The target is a cold-shock protein from Nocardia, with the sequence: MPGWQRGQVAWFNAEKGFGYLTSATGDAVFVDYRTIDMPGYKTLSPGQAVVFTLTHTSGGPEATQVLPFPRTGDEL

The starting binder was an antibody Fv, with the sequence: VH: QVQLVQSGAEVKKPGASVKVSCKAFGYTFKYSAIHWVRQAPGQGLEWVGWILLLDGNTRYAQKFQGRVTMTRDTSISTAYMELSRLRSDDTAVYYCARLNYDDYGNFSAYWGQGTMVTVSS VL: DIQMTQSPSSVSASVGDRVTIACQASQEIDDYLNWYQQRPGKAPQLLIYKASSLQSGVPSRFSGSGSGTDFTLTINSLQPEDFATYYCQQLGDTGFTFGGGTKLEIK

Structure prediction before any mutation:
């Protein structure tokens, strides 16, 4: 899919609702819980595989949509 | 204009160490990983690893675990690769590279000019 | 580790020929595969990313195809400047692997 890339969760603070992804090229990408596309409670775990889109801001790259990979639940 | 400028050629004896630098221009260095790729004379490309300049996190190819150390100095936008216990088969051109996807999923690849490291007795 | 098997290791061809270079991954990599061109004494240059997307400024005679484990670079109507070495590269799981290269020589 255009704009989508694979990565891994570097860390995620579930209480504060943000963290960072490591992109396929090793870049740090900011993730906010609101961009996580999953059913129910929105959280990520270190090392979890994701696919995501991003935008570059003055504060660095930020995820615009994040999908867990494989997806949580039975949607694989 | 993204540009990567590497340090000059090195001649080393077996058992020594070499440290190659890569200075970045024209982009925000902090959030990017810098990759290192080598090429022995007449041989193919071989990925050595990357370093993320934000926190110094690294990933090394298994072949180089224990012999390579990547560091950075964000104040001068410079990444370093140090290879220890050199052998003659470490003779190669060493490239640094910036590789990333943009907002639209387009891929960018910017390479340094290469640094020749010669290991001979 | 994902291994990339590239074939052939060398090809002799004439200006105007069509050349096809193959690359096979040891495991599923979807379309996360790049193709590079390297001229002697120069750093590699990106031709194709995401298996089939042509990099800006690259002539349309270059094309890439494939997904999963089997990938192909095709050069239609070879030009003198196309005689170089070509590499595929996978980029998944935050690690990289290159194919062994294909040297394209003038016949």
């Amino acid at each position: 899919m255009p704009g989508w890339q694979r990565g891994q969760v570097a860390w995620f603070n579930a209480e504060k609702g943000f963290g960072y992804l490591t992109s396929a090229t090793g870049d740090a990408v900011f993730v906010d819980y609101r961009t996580i596309d999953m059913p129910g409670y929105k959280t990520l775990s270190p090392g979890q595989a994701v696919v995501f889109t991003l935008t570059h801001t003055s504060g660095g790259p930020e995820a615009t949509q994040v999908l867990p990979f494989p997806r949580t639940g039975d949607e694989l | 204009q993204v540009q990567l400028v590497q340090s000059g050629a090195e001649v080393k004896k077996p058992g020594a160490s070499v440290k190659v630098s890569c200075k970045a221009f024209g982009y925000t260095f902090k959030y990017s990983a810098i990759h290192w790729v080598r090429q022995a004379p007449g041989q193919g490309l071989e990925w050595v690893g990357w370093i993320l300049l934000l926190d110094g996190n690294t990933r090394y190819a298994q072949k180089f675990q224990g012999r390579v150390t990547m560091t950075r100095d964000t104040s001068i936008s410079t990444a370093y690769m140090e290879l220890s216990r050199l052998r003659s088969d470490d003779t190669a051109v060493y490239y640094c590279a910036r590789l990333n996807y943009d907002d639209y999923g387009n891929f960018s690849a910017y390479w340094g000019q290469g640094t020749m490291v010669t290991v001979s007795s | 580790d994902i291994q990339m098997t590239q074939s052939p290791s060398s090809v002799s061809a004439s200006v105007g020929d069509r050349v096809t270079i193959a690359c096979q991954a040891s495991q599923e990599i979807d379309d996360y595969l790049n193709w590079y061109q390297q001229r002697p004494g120069k750093a590699p240059q990106l031709l194709i990313y995401k298996a089939s997307s042509l990099q800006s400024g690259v002539p349309s005679r270059f094309s890439g195809s494939g997904s999963g484990t089997d990938f192909t670079l095709t050069i239609n109507s070879l030009q003198p400047e196309d005689f170089a070495t070509y590499y595929c590269q996978q980029l998944g799981d935050t690690g990289f692997t290159f194919g062994g290269g294909t040297k394209l020589e003038i016949k």

The site centred on target Thr22 to Ala28, two short strands and the turn between them, held mostly by the heavy chain. The heavy chain also reached target Thr55, His56 and Gly59 to Pro61, while light CDR-L1 lay against target Gln5 and Arg6. Numbering is sequential along each chain. All structures and binding effects here, however plausible, were computed rather than measured.

## Mutant 1: heavy 101 and 103

Swapping heavy Tyr101 to Leu and heavy Asp103 to Tyr sharply decreased predicted affinity. Heavy Tyr101 had rested on target Gln5, and heavy Asp103 had hydrogen-bonded to target Thr55 and His56. No reliable complex emerged, so I could only infer that a bulky ring was a poor substitute for that carboxylate.

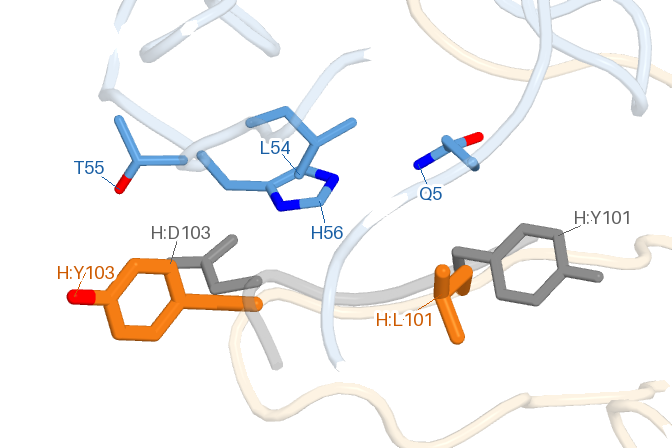
Heavy Tyr101 to Leu and Asp103 to Tyr, laid onto the earlier pose, with old side chains gray, new ones orange, and target Gln5, Thr55 and His56 blue. The close-ups each come from a single predicted structure, whose polar contacts are dashed; only those that persist from model to model count as bonds in the text.

## Mutant 2: heavy 32 and 101, light 96

Heavy Ser32 to Tyr, heavy Tyr101 to Ile and light Phe96 to Val together increased predicted affinity, giving a new best design so far. Where the serine had grazed target Asp27, heavy Tyr32 lay against target Asp27, His56 and Pro61 and hydrogen-bonded to the histidine. Heavy Ile101 kept target Gln5, added Thr25, and made a backbone hydrogen bond with His56. These gains apparently outweighed the loss of light Phe96's contacts with the turn and heavy Tyr31's hydrogen bonds, though no single swap could be credited.

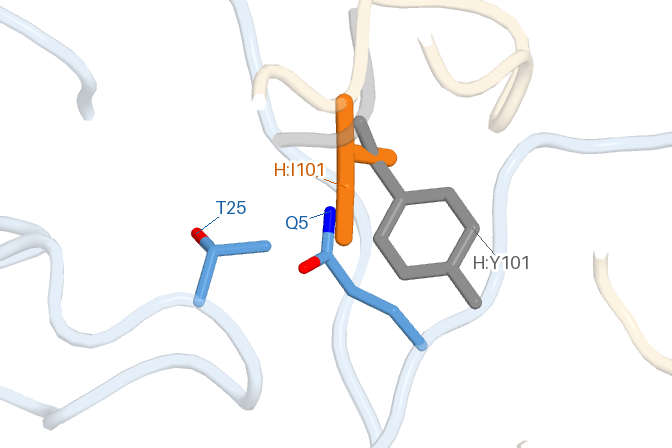
Heavy Tyr101 to Ile, beside target Gln5 and Thr25.

## Mutant 3: heavy 103, light 91

The pairing of heavy Asp103 to Gln with light Leu91 to Met was disfavored by the calculation. The glutamine kept a hydrogen bond to target Thr55 and touched Leu54, but both it and heavy Ile101 lost their bonds to target His56. Light Met91 gained contact with target Thr25. The shorter, charged aspartate probably suited that strand better.

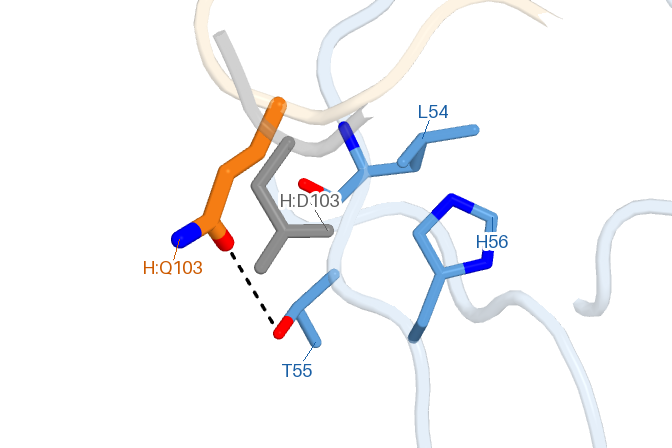
Heavy Asp103 to Gln, with target Leu54, Thr55 and His56.

## Mutant 4: heavy 100, light 32 and 93

With heavy Asn100 to Gly, light Tyr32 to Glu and light Asp93 to Trp, the Fv was expected to be a weaker binder. The tryptophan spread across target Arg6, Gly7, Gln8 and Ala49, but the glutamate kept none of the tyrosine's contacts with target Gln5, Arg6 and Ala24. That loss may have dominated, or the glycine, hardly in contact itself, may have loosened CDR-H3.

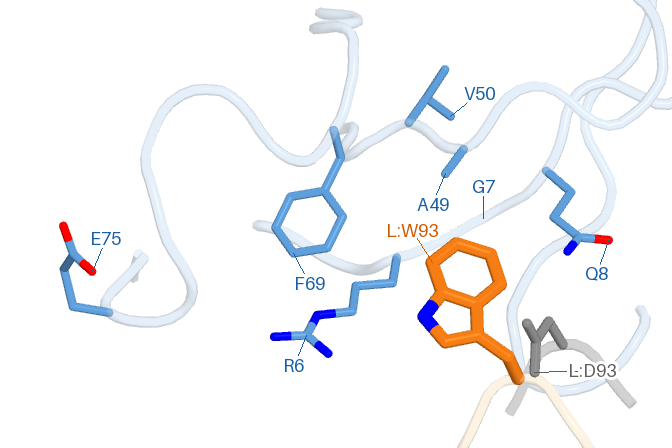
Light Asp93 to Trp, near target Arg6, Gly7, Gln8 and Ala49.

## Mutant 5: heavy 35 and 50

Heavy His35 to Ser and heavy Trp50 to Ser were together predicted to destabilize the complex. The histidine had hydrogen-bonded to the backbone of target Thr25, and the indole had covered target Thr22 and Gly26. Neither serine made a lasting contact, presumably being too short to reach the turn.

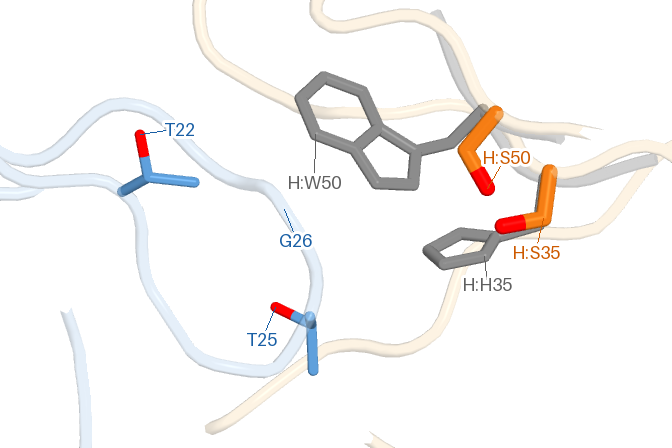
Heavy His35 to Ser and Trp50 to Ser, facing target Thr22, Thr25 and Gly26.

## Mutant 6: heavy 103 and 104

Heavy Asp103 to Tyr, this time with heavy Tyr104 to Asn, caused a large decrease in predicted affinity. The mutant could not be placed with confidence. Since heavy Tyr104 had only skimmed the target's N-terminus, losing the aspartate's hydrogen bonds seemed the likelier cause, consistent with mutants 1 and 3.

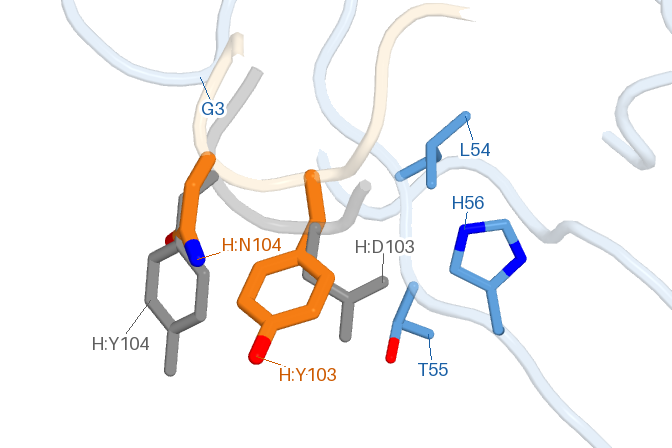
Heavy Asp103 to Tyr and Tyr104 to Asn, with target Gly3, Thr55 and His56.

## Mutant 7: heavy 99, 104 and 105

This mutant combined heavy Leu99 to Tyr, Tyr104 to His and Gly105 to Pro, and the calculation strongly disfavored it. Of the original three, only the leucine had made substantial contact, against target Thr25. A ring might have crowded that spot, or proline might have distorted CDR-H3, but there was no trustworthy structure to check.

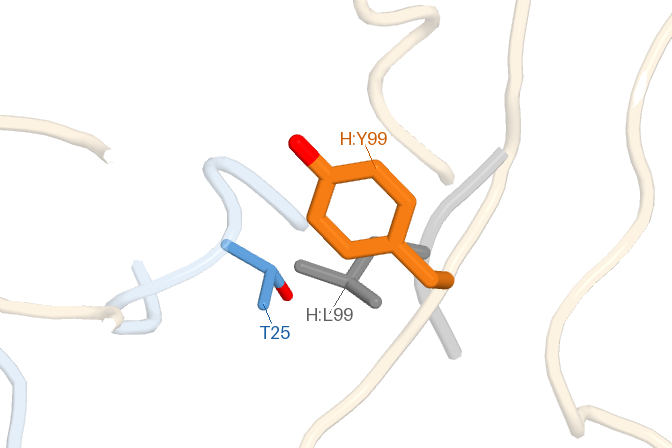
Heavy Leu99 to Tyr, next to target Thr25.

## Mutant 8: heavy 54, light 32

Changing heavy Leu54 to Asp and light Tyr32 to Arg was expected to give a much weaker binder. Its binding mode was unresolved. The leucine had only brushed target Tyr20, whereas the tyrosine had lain along target Arg6 and bonded to its backbone. A second positive charge there could well have been repelled.

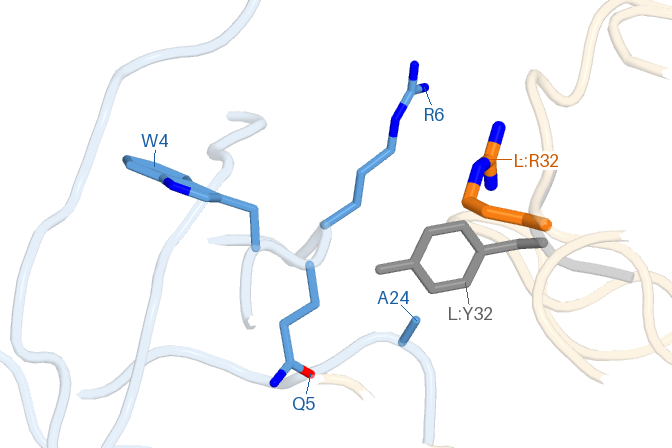
Light Tyr32 to Arg, among target Trp4, Gln5, Arg6 and Ala24.

## Mutant 9: heavy 32 and 104

After heavy Tyr32 to Asp and heavy Tyr104 to Gly, predicted affinity decreased. The ring that had bridged target Asp27, His56 and Pro61 gave way to a carboxylate close to that same Asp27. Lost packing and repulsion were the likely costs, since heavy 104 stayed marginal. Heavy Tyr31 recovered its hydrogen bonds without making up the difference.

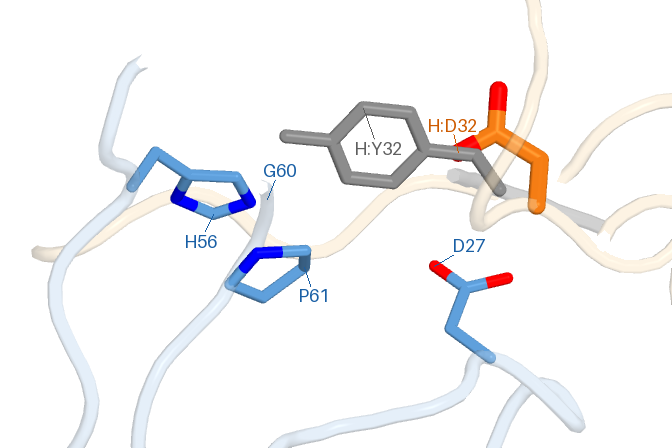
Heavy Tyr32 to Asp, with target Asp27, His56 and Pro61.

## Mutant 10: heavy 33, 35 and 50

The trio of heavy Ala33 to His, His35 to Leu and Trp50 to Tyr was predicted to destabilize the complex severely, and no dependable arrangement was found. The alanine had sat against target Gly26 with a backbone hydrogen bond to Asp27, probably leaving little room for histidine. Leucine also lacked the polar group that had bonded to target Thr25.

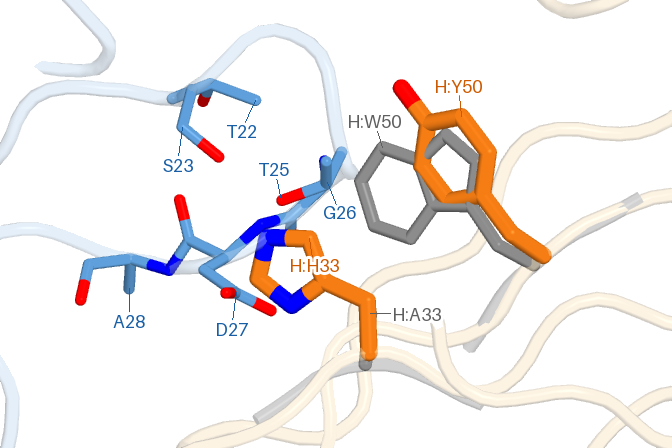
Heavy Ala33 to His and Trp50 to Tyr, laid onto the earlier pose near target Thr22, Gly26 and Asp27.

## Mutant 11: heavy 99, light 29

Heavy Leu99 to Asn with light Ile29 to Gln decreased predicted affinity steeply and left the pose uncertain. Both swaps replaced hydrocarbon with an amide. The first may have spoiled the packing against target Thr25. Light Ile29 had no persistent target contact, so any effect there was probably on the shape of CDR-L1.

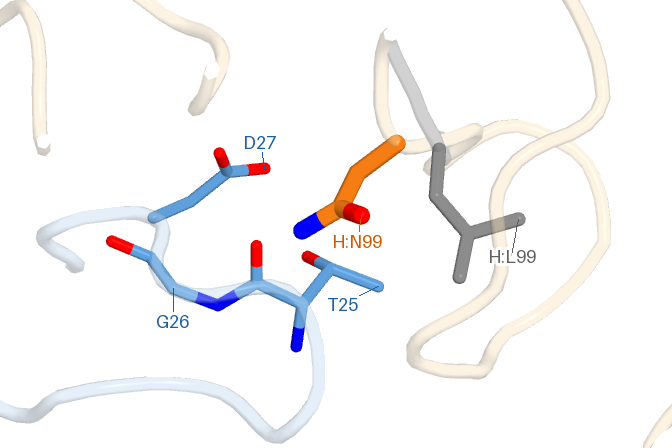
Heavy Leu99 to Asn, superposed on the earlier pose beside target Thr25, Gly26 and Asp27.

## Mutant 12: heavy 31, light 32

Heavy Tyr31 to Thr plus light Tyr32 to Met was favored by the calculation and became the best design so far. The threonine traded target Gly59 and Gly60 for Pro61 and a backbone-to-backbone hydrogen bond with Ala28. The methionine lost the tyrosine's hydrogen bond but stayed against target Gln5 and Arg6, while light Glu28 and Gly92 gained backbone hydrogen bonds with that arginine. A flexible, uncharged side chain perhaps let the light loops settle closer, although the swaps were not tested separately.

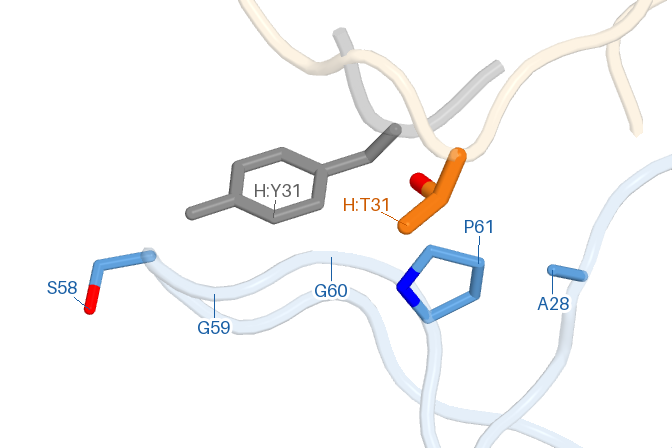
Heavy Tyr31 to Thr, with target Ala28 and Ser58 to Pro61.

## Mutant 13: heavy 31 and 53

Returning heavy Thr31 to Tyr, along with heavy Leu53 to Gly, was predicted to stabilize the complex, and both swaps were carried forward. The tyrosine kept the contacts with target Ala28 and Pro61, covered Gly59 and Gly60, and hydrogen-bonded to the Gly59 backbone. Glycines leave backbone exposed for a flat ring to lie on. Heavy 53 made no stable contact before or after, but removing its side chain may have helped indirectly.

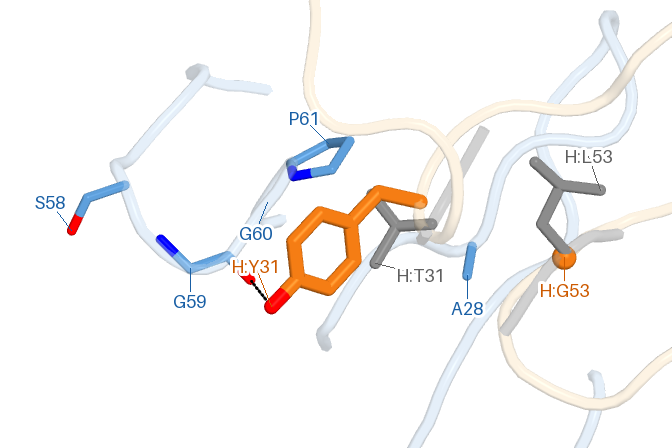
Heavy Thr31 to Tyr and Leu53 to Gly, with target Ala28, Gly59, Gly60 and Pro61.

## Mutant 14: heavy 32, light 30

A mutant carrying heavy Tyr32 to Gln and light Asp30 to Tyr was expected to bind more weakly than the best design so far. The glutamine scarcely reached target Asp27 and Pro61. Light Tyr30 touched target Arg6 and Phe69 but gave up the salt bridge to the arginine. Either loss could have explained the result.

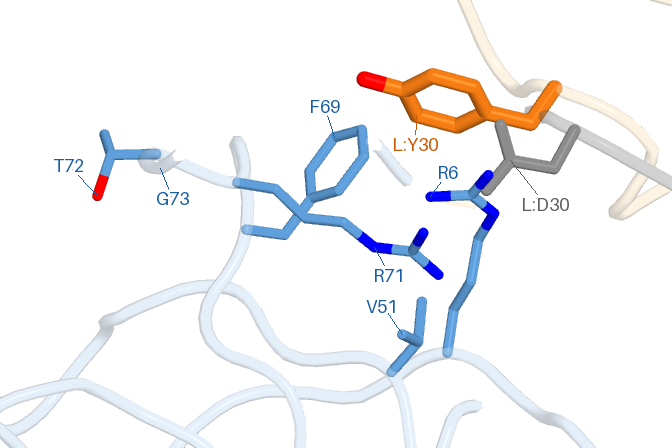
Light Asp30 to Tyr, near target Arg6 and Phe69.

## Mutant 15: heavy 99, light 91

Heavy Leu99 to Val and light Leu91 to Gln were jointly disfavored by the calculation. Both new side chains touched target Thr25, so their own contacts did not explain it. The cost may have been indirect: despite some gains nearby, heavy Ile101 left target Thr25, and heavy Asp103 and light Glu28 each lost a hydrogen bond.

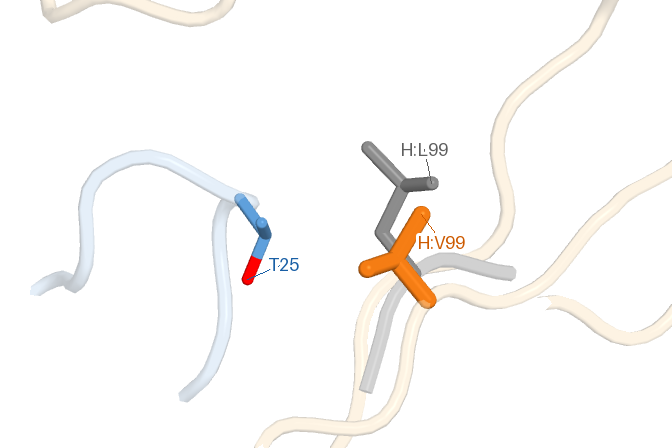
Heavy Leu99 to Val, beside target Thr25.

## Mutant 16: heavy 99, light 29 and 30

Combining heavy Leu99 to Gly, light Ile29 to Val and light Asp30 to Tyr greatly decreased predicted affinity. Glycine all but lost target Thr25, heavy Ile101 slipped off it too, and the salt bridge to target Arg6 disappeared again. Light 29 had little contact to lose. Weakening two parts of the site at once plausibly accounted for the size of the drop.

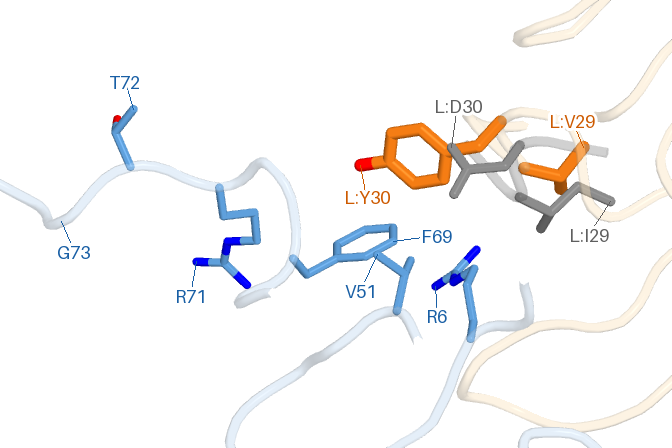
Light Ile29 to Val and Asp30 to Tyr, with target Arg6 and Phe69.

## The resulting design

Mutant 13 was the best overall, with a predicted affinity far above that of the start. Its net swaps were heavy Ser32 to Tyr, Leu53 to Gly and Tyr101 to Ile, and light Tyr32 to Met and Phe96 to Val. Its interface was modelled with confidence.

Its sequence was: VH: QVQLVQSGAEVKKPGASVKVSCKAFGYTFKYYAIHWVRQAPGQGLEWVGWILGLDGNTRYAQKFQGRVTMTRDTSISTAYMELSRLRSDDTAVYYCARLNIDDYGNFSAYWGQGTMVTVSS VL: DIQMTQSPSSVSASVGDRVTIACQASQEIDDMLNWYQQRPGKAPQLLIYKASSLQSGVPSRFSGSGSGTDFTLTINSLQPEDFATYYCQQLGDTGVTFGGGTKLEIK

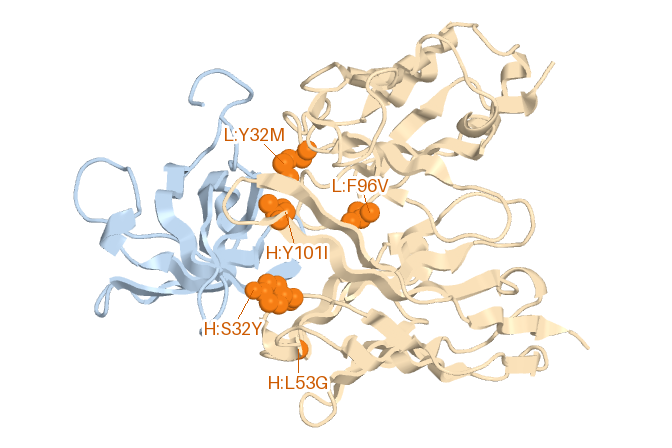
The whole final complex, with the target pale blue, the binder pale orange and side chains that differ from the start as orange spheres.

## What the target wants

Around the target's Thr25 turn, the predictions favored a close, largely hydrophobic fit: leucine at heavy 99, isoleucine at heavy 101, a small alanine at heavy 33, a broad tryptophan at heavy 50 and a hydrogen-bonding histidine at heavy 35. They favored tyrosines at heavy 31 and 32 to cover target Asp27, His56 and Gly59 to Pro61, and aspartate at heavy 103 to bond with target Thr55 and His56. Target Arg6 was best served by an acid at light 30 and an uncharged packing residue, such as methionine, at light 32.

Because swaps always came in groups, these preferences remained inferences. On that footing, the predictions argued against replacing heavy Leu99 with something larger, smaller or polar, lengthening heavy Asp103, trimming heavy His35 and Trp50, breaking the light Asp30 salt bridge, or putting a charge at position 32 of either chain.